# Design review: a minibinder for a Campylobacter DUF91 domain-containing protein

The target is a DUF91 domain-containing protein from Campylobacter.

Target sequence: MNRLLKIDKLIKQRTDKIITCSELNKELVFECNGILFTLIKVDDKTNILLNNQDIRCDYIITSNNTNEIALFIELKGSDISHAFRQIQTMKDRFSKEYLKVYGAIIYSGSPFRTIIQNSIQKAKKSGFKNVFVNRSSLVLKYIKNEIKK

Starting binder sequence: NSKLDSLFFRYIRDAAFAVSLADELERAKNSSRRKRRRILRLLKKGLKALLRSKKKLRKELRKDSSPDAREYRKSVRVNRKAIRKAKRAV

Structure prediction before any mutation:
């Protein structure tokens, strides 16, 4: 059983300026550039989308206007392959109606660069517009109807 | 069913967004008229988006008898009170 029965405090932030996601010493900053975006915390004990055993990412940033953007975010990944599975699973379940789907993985550790690049290319072939991967911190921007580094 | 899951996610996102804005409007009742008007404009937009996402979800739910669809219908029912409160804030 993987659904929650009621809305609770799913929305963590709503802004047209800057969204910051932080876990321990990892951080994602998303510059909204005047477009309204919503931050959703998926990995929360009050999660209304998933049961406790489902593979999940940490956060989702979505547009609420004419841009149908979903950005799936993993900050707590210590295993880069698992982090890619987390965002892929979230995309496969929840992004069918979104025009542009992105991923972001902020990791710790030192995975081989070729593994990261191969995983990004595999994710793009499976329907991600892009997947951004960086150690410790990442800044993304909404520019010209796209998410860019 | 990824289509149903995606439609439910959009509905829940839009519902939570509208409820959050209605709560923000209540907390701002001693704020400036300009601030309250901005929140109200966002709430009206959010309720319009929620109407559209709810309609799409219910259309898909009517043709689906799976256990997942039954759980989604239950979720729509239990959130009705919070959504009605948000509508009244307008």
């Amino acid at each position: 059983m993987n659904r929650l029965l009621k809305i609770d405090k799913l929305i963590k932030q709503r802004t047209d300026k800057i969204i910051t996601c932080s876990e321990l010493n990892k951080e994602l900053v998303f510059e909204c550039n005047g477009i309204l975006f919503t931050l959703i915390k998926v990995d929360d004990k009050t999660n209304i989308l998933l049961n406790n055993q489902d593979i999940r990412c940490d956060y989702i940033i979505t547009s609420n206007n004419t841009n149908e953007i979903a950005l799936f975010i993993e900050l707590k990944g210590s295993d880069i392959s698992h982090a890619f599975r987390q965002i892929q699973t979230m995309k496969d379940r929840f992004s069918k109606e979104y025009l542009k789907v992105y991923g972001a993985i902020i990791y710790s550790g030192s995975p081989f660069r070729t593994i990261i690049q191969n995983s990004i290319q595999k994710a793009k072939k499976s329907g991600f517009k892009n997947v951004f991967v960086n150690r410790s911190s990442l800044v993304l921007k909404y520019i010209k109807n796209e998410i860019k580094k | 069913n990824s289509k149903l899951d995606s439609l439910f996610f959009r509905y829940i996102r839009d519902a939570a967004f509208a409820v959050s804005l209605a709560d923000e409007l209540e907390r701002a009742k001693n704020s400036s008229r300009r601030k309250r008007r901005r929140i109200l404009r966002l709430l009206k937009k959010g309720l319009k988006a929620l109407l559209r996402s709810k309609k799409k979800l219910r259309k898909e739910l009517r043709k689906d008898s799976s256990p997942d669809a039954r759980e989604y219908r239950k979720s729509v029912r239990v959130n009705r009170k919070a959504i009605r409160k948000a509508k009244r804030a307008v």

All structures and binding effects described here are computed predictions, and none come from measurements.

Variant 1. If you make G46A in this binder, predicted binding goes down relative to the starting design, which serves as the reference. Gly46, in the binder's second helix, has no persistent contact with the target, yet with alanine there the complex cannot be placed reliably. The contacts do not explain this, and the edit is dropped.

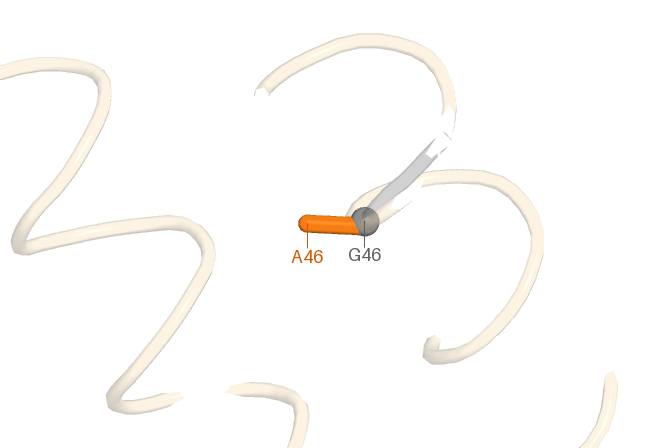
G46A laid onto the reference pose, with the old side chain gray and the new one orange; target residues are blue in close-ups, but none is near enough to appear here. Only one of the repeated predictions is pictured each time, with dashes for its possible hydrogen bonds; only those that persist from model to model count as bonds in the text.

Variant 2. When A16F/D68W/N79K is modeled, the complex is greatly destabilized. In the reference, Ala16 on helix 1 sits against the target's Ile7 and Ile11. On helix 3, Asp68 forms a salt bridge with target Arg3, and Asn79 hydrogen-bonds to the backbone of target Ile7. The variant has no dependable binding mode. Crowding at position 16 and the loss of polar pairings are both plausible causes, but cannot be separated. None of the edits is kept.

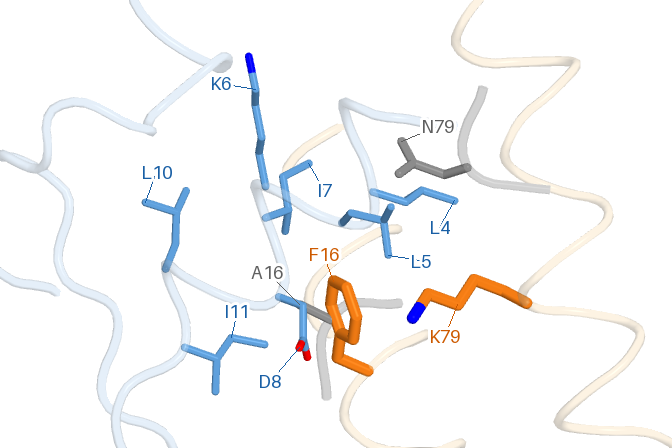
A16F and N79K beside target Leu5, Lys6, Ile7, Leu10 and Ile11.

Variant 3. I read F9Y as a large loss for predicted binding. The binder's Phe9, on helix 1, lies among the target's Ile40, Leu49, Ile60, Phe94 and Tyr98. Tyrosine adds only a hydroxyl, yet the binder's position becomes uncertain. This largely hydrophobic pocket probably lacks either the room or a hydrogen-bond partner for that group. Phe9 stays.

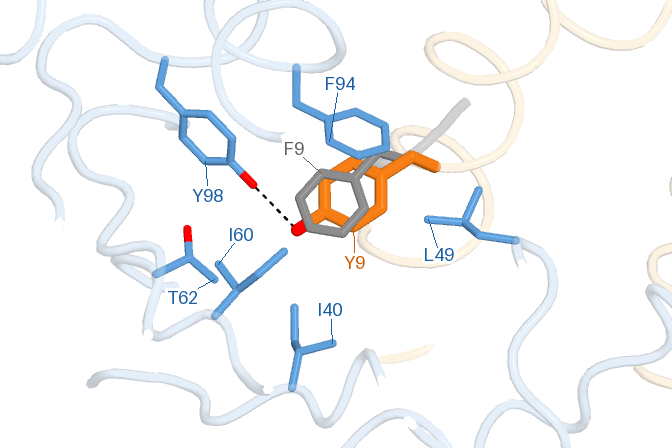
F9Y among target Ile40, Leu49, Ile60, Thr62, Phe94 and Tyr98.

Variant 4. Set F9Y/R13Y/E71Y against the reference, and the variant is predicted to bind much more weakly. Besides altering Phe9, it replaces Arg13, which hydrogen-bonds to target Tyr98 and the Ser63 backbone, and Glu71, which rests against target Met1. No trustworthy complex emerges, and the edits are discarded. Since F9Y alone has this effect, little can be concluded about the other two.

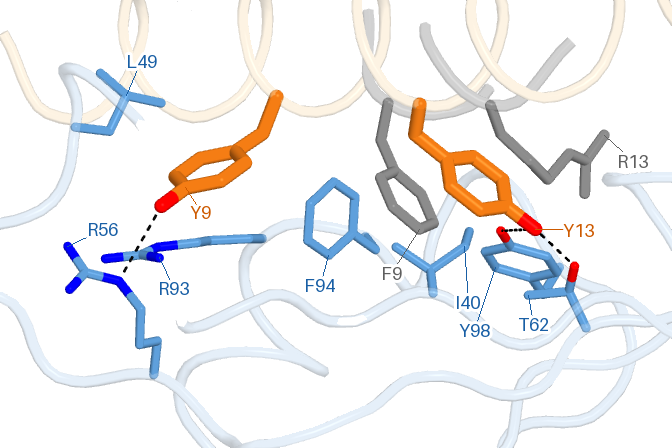
R13Y and F9Y with target Ile40, Leu49, Thr62, Phe94 and Tyr98.

Variant 5. Predicted affinity after F9Y/Y72F/N79E stands far below that of the reference. On the binder's third helix, Tyr72 lies against target Arg3, while Asn79 has an amide able to donate a backbone hydrogen bond, which glutamate ordinarily cannot do. The placement is again unreliable. Neither helix 3 edit rescues Tyr9, and the reference is unchanged.

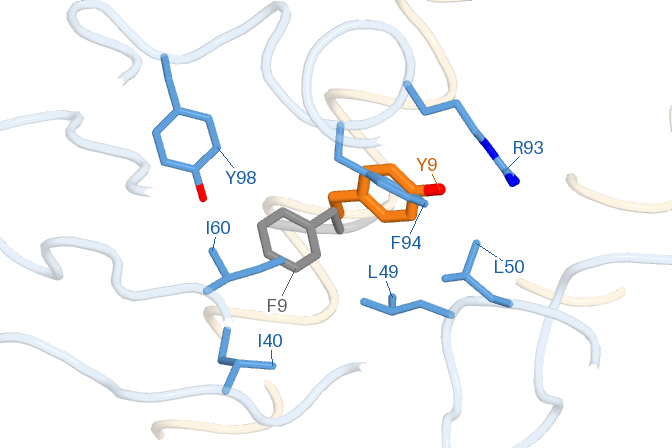
F9Y laid onto the reference pose, near target Ile40, Leu49, Ile60, Phe94 and Tyr98.

Variant 6. If you make S2W/S6W/F9G, predicted binding falls steeply. The binder's Ser2 only grazes the target, but Ser6 hydrogen-bonds to the backbone of target Phe94, Lys96 and Glu97. Tryptophan is probably too bulky for so close an approach, while glycine at position 9 would empty the hydrophobic pocket and loosen the helix. The variant finds no clear binding mode and is set aside, with the blame unassigned.

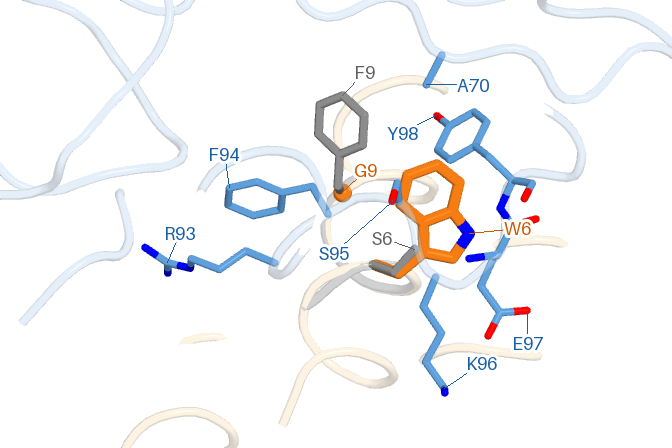
S6W and F9G laid onto the reference pose, beside the target stretch from Arg93 to Tyr98.

Variant 7. When A15L/F17V/K56R is modeled, the complex is stabilized. Leu15 keeps alanine's contact with target Ile7 and offers it more hydrocarbon surface. Phe17 lay against target Arg14, Leu36 and Asn64, whereas the smaller Val17 meets Ile11. On helix 2, Lys56 had no lasting partner, but Arg56 forms a salt bridge with target Glu97. Elsewhere, binder Leu42 picks up target Leu36, and Ser2 takes over from Lys3 against target Lys96. Better hydrophobic fit and the new charge pair may both contribute, though no edit is isolated. All three enter the new reference.

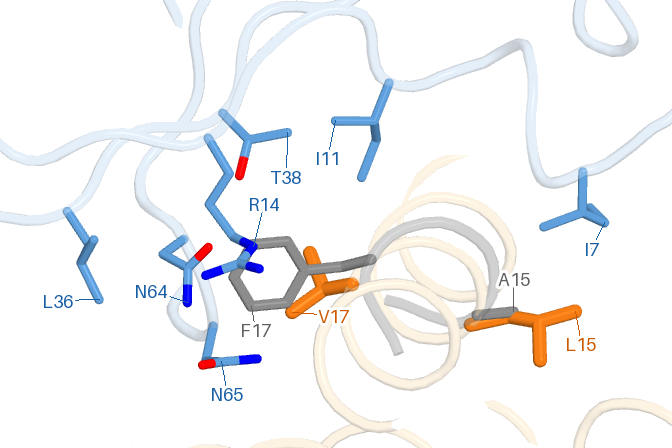
F17V and A15L with target Ile7, Ile11, Arg14, Leu36 and Asn64.

Variant 8. As I see it, S6D is a heavy loss for predicted binding. The reference's Ser6 hydrogen-bonds to the backbone of target Arg93 and Lys96 and nestles against Phe94. With aspartate, the complex is no longer well defined. A likely reason is that a carboxylate cannot donate hydrogen bonds as a hydroxyl does, and is costly to bury near backbone carbonyls. Serine is retained.

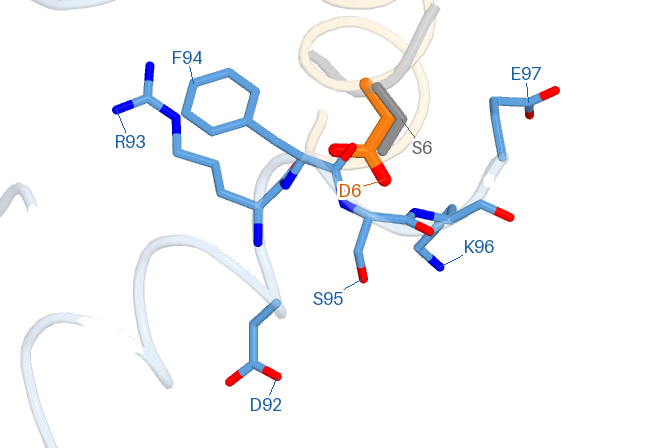
S6D laid onto the reference pose, next to target Arg93, Phe94, Lys96 and Glu97.

Variant 9. Comparing D5W/S6D/F8M with the reference, the variant is expected to bind more weakly. The binder settles in a shifted position. Trp5 gives up aspartate's salt bridge with target Arg93 and lies against Val42, Leu50, Arg56 and Phe94 of the target. Asp6 now pairs with Arg93 but lacks serine's backbone hydrogen bonds, and Met8 touches target Leu5 where Phe8 touched Leu49. The binder's Phe9 loses target Ile40 and Leu49. Asp6 can thus be accommodated in another arrangement, but the new contacts apparently do not repay those lost. The edits are not adopted.

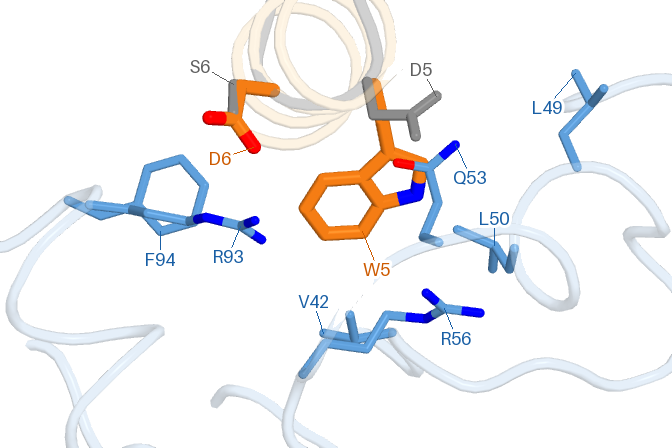
D5W and S6D, with the old binder laid onto the new pose, near target Val42, Leu50, Arg56, Arg93 and Phe94.

Variant 10. Computed affinity after L7N/F9Y/R13M lies far below that of the reference. The binder's Leu7 rests against target Glu97, and its Arg13 hydrogen-bonds to target Thr62, Tyr98 and the backbone of Ser63, Asn64 and Thr66. Methionine cannot reproduce that network, and no reliable complex is found. F9Y could account for the result by itself, however. All three edits are dropped.

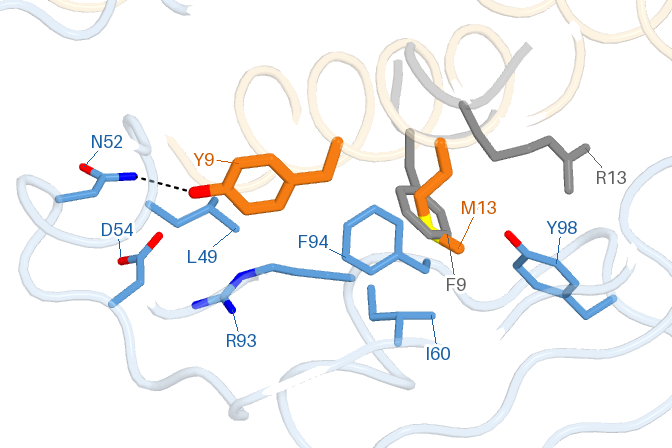
R13M and F9Y with target Leu49, Ile60, Arg93, Phe94 and Tyr98.

Variant 11. If you make S75V, predicted binding goes up. Ser75, on helix 3, only brushes target Arg3, whereas Val75 reaches target Ile48. Trading an underused hydroxyl for a compact nonpolar group probably extends the hydrophobic interface. The gain comes even though binder Ser2 loses target Lys96 and binder Arg13 loses its hydrogen bond to Thr62. This variant becomes the reference.

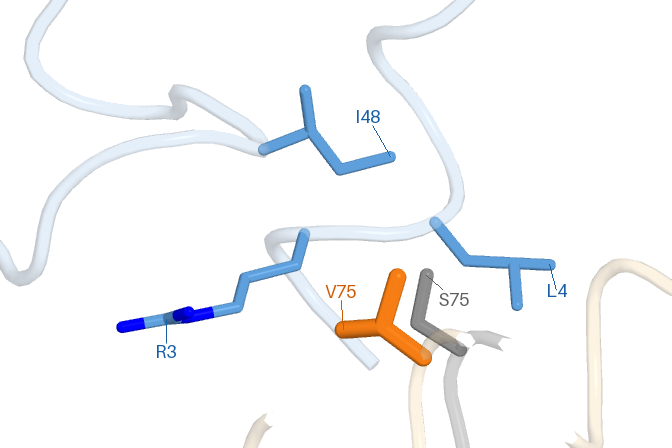
S75V beside target Arg3, Leu4 and Ile48.

Variant 12. When S6R is modeled, the complex is severely destabilized. Ser6 in the reference hydrogen-bonds to the backbone of target Arg93, Phe94 and Lys96, and arginine leaves the binder without a convincing placement. Arginine can donate hydrogen bonds, so its length, and perhaps its charge near Arg93 and Lys96, are the likelier problems. Together with the tryptophan and aspartate variants, this suggests a site suited to a small, neutral side chain. Ser6 stays.

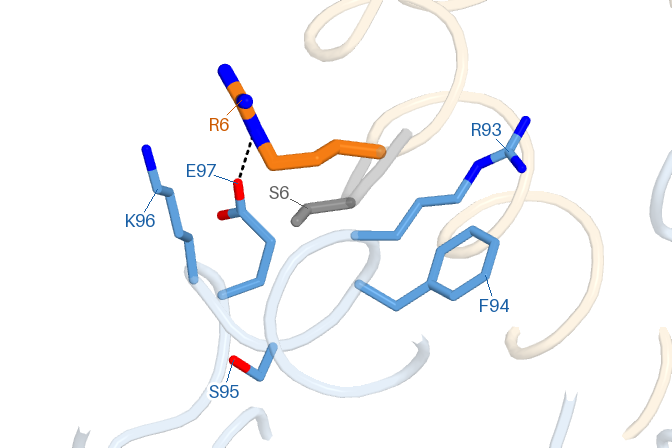
S6R against the target stretch from Arg93 to Glu97.

Variant 13. My reading of D5M/R13L/R56H is a large loss for predicted binding. Met5 lacks the salt bridge to target Arg93 and only skims Asn51 and Asp54. Leu13 touches target Ile40 and Phe94 but makes none of arginine's hydrogen bonds, and His56 does not hold target Glu97. The binder shifts, and Ser6 loses backbone bonds to target Phe94 and Lys96. Removing these charged anchors together probably lets helix 1 slip, though their individual shares are unknown. None of the edits is carried forward.

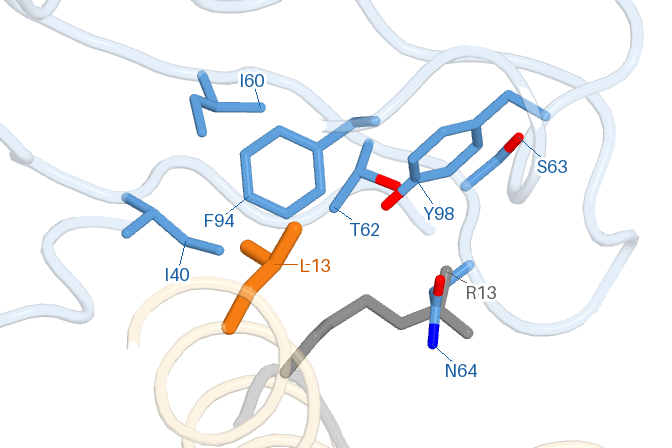
R13L with target Ile40, Thr62, Ser63, Asn64, Phe94 and Tyr98.

Variant 14. With V17A set against the reference, the variant is predicted to bind less tightly. Val17 lies against target Ile11, which Ala17 scarcely reaches. Binder Arg13 regains its hydrogen bond to Thr62 but loses Ile40, while binder Leu7 and Phe9 lose Glu97 and Thr62 respectively. Valine appears to fill a space that alanine leaves open, so the earlier move from phenylalanine does not mean that smaller is always better here. Val17 is kept.

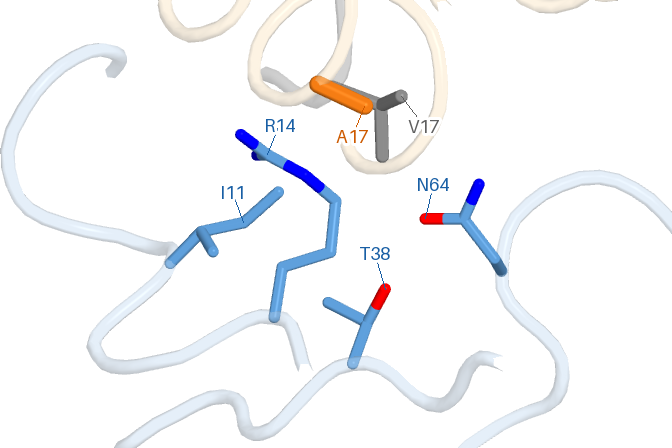
V17A near target Ile11, Arg14, Thr38 and Asn64.

Variant 15. Predicted affinity after D5A stands far below that of the reference. Ala5 still touches target Arg93 and Phe94, but the salt bridge to Arg93 is gone. Farther along helix 1, Arg13 loses target Asn64 and Ala16 loses target Ile7, while Ile12 gains Leu49. Because the local packing survives, this single edit points to the negative charge as Asp5's main contribution. Aspartate remains.

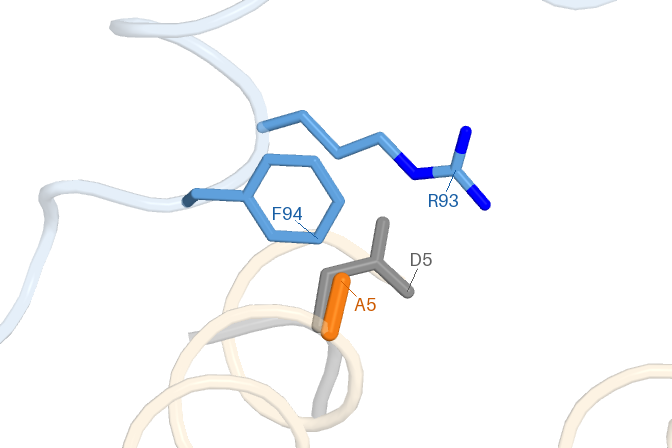
D5A beside target Arg93 and Phe94.

Variant 16. If you make L15Y, predicted binding drops sharply. Leu15 sits against target Ile7, but the larger Tyr15 makes only glancing contact. Binder Ala16 also loses Ile7, Arg13 loses target Ile40, and Val75 loses target Ile48. The rigid ring seems to fit poorly and to disturb the seating of helices 1 and 3. Leucine is retained.

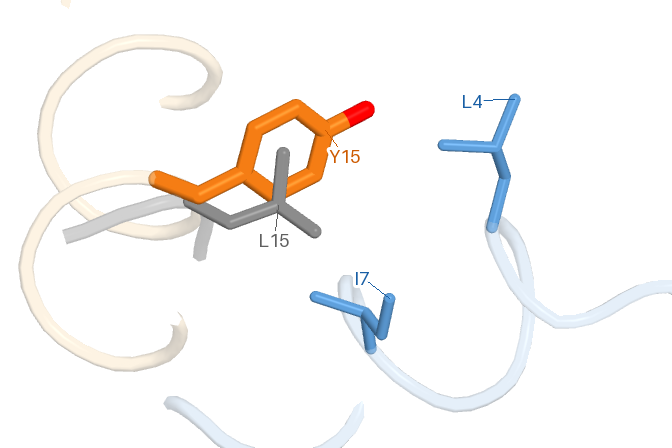
L15Y with target Leu4 and Ile7.

Variant 17. When I12V is modeled, the complex is stabilized. The binder's Ile12 touches target Ile7 and Ile48, while Val12 touches Ile48 and Leu49. On helix 3, Val75 gains target Leu5, and Val78 gains Leu5 and Lys6. Removing one carbon may let the target's N-terminal loop settle more closely against that helix. The edit is kept.

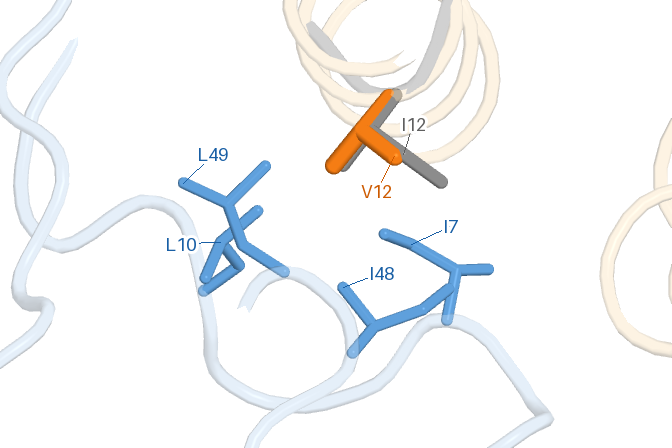
I12V among target Ile7, Leu10, Ile48 and Leu49.

Variant 17 is the best design overall and carries I12V/A15L/F17V/K56R/S75V. It is predicted to bind far better than the starting design, with a confidently modeled interface.

Final binder sequence: NSKLDSLFFRYVRDLAVAVSLADELERAKNSSRRKRRRILRLLKKGLKALLRSKKRLRKELRKDSSPDAREYRKVVRVNRKAIRKAKRAV

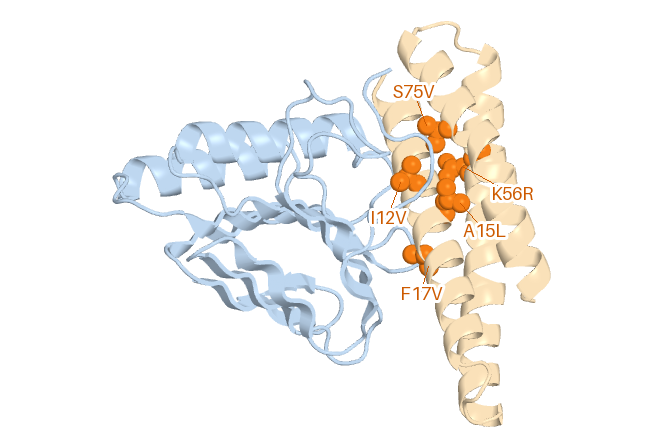
The final complex, with the target pale blue, the binder pale orange and the side chains that differ from the start shown as orange spheres.

Against this target, the predictions favor a first helix anchored by phenylalanine at position 9, in the pocket formed by target Ile40, Leu49, Ile60, Thr62, Phe94 and Tyr98. Around it, they favor an acidic side chain at 5 for target Arg93 and a small hydroxyl at 6 for the backbone of Arg93, Phe94 and Lys96. Arginine at 13 bonds to target Tyr98 and the backbone of Ser63 and Thr66, and arginine at 56 pairs with target Glu97, although neither is tested alone. Binder Ser20 and Glu24 engage target Arg14 and are never varied.

Along target Leu5, Ile7, Ile11, Ile48 and Leu49, the predictions favor modest aliphatic side chains: valine at binder positions 12, 17 and 75, and leucine at 15, alongside the original Ala16. They disfavor tyrosine at 9 or 15, bulk or charge at 6, loss of the charge at 5, and trimming 17 to alanine. They also favor leaving Gly46 in place, for reasons the contacts do not reveal.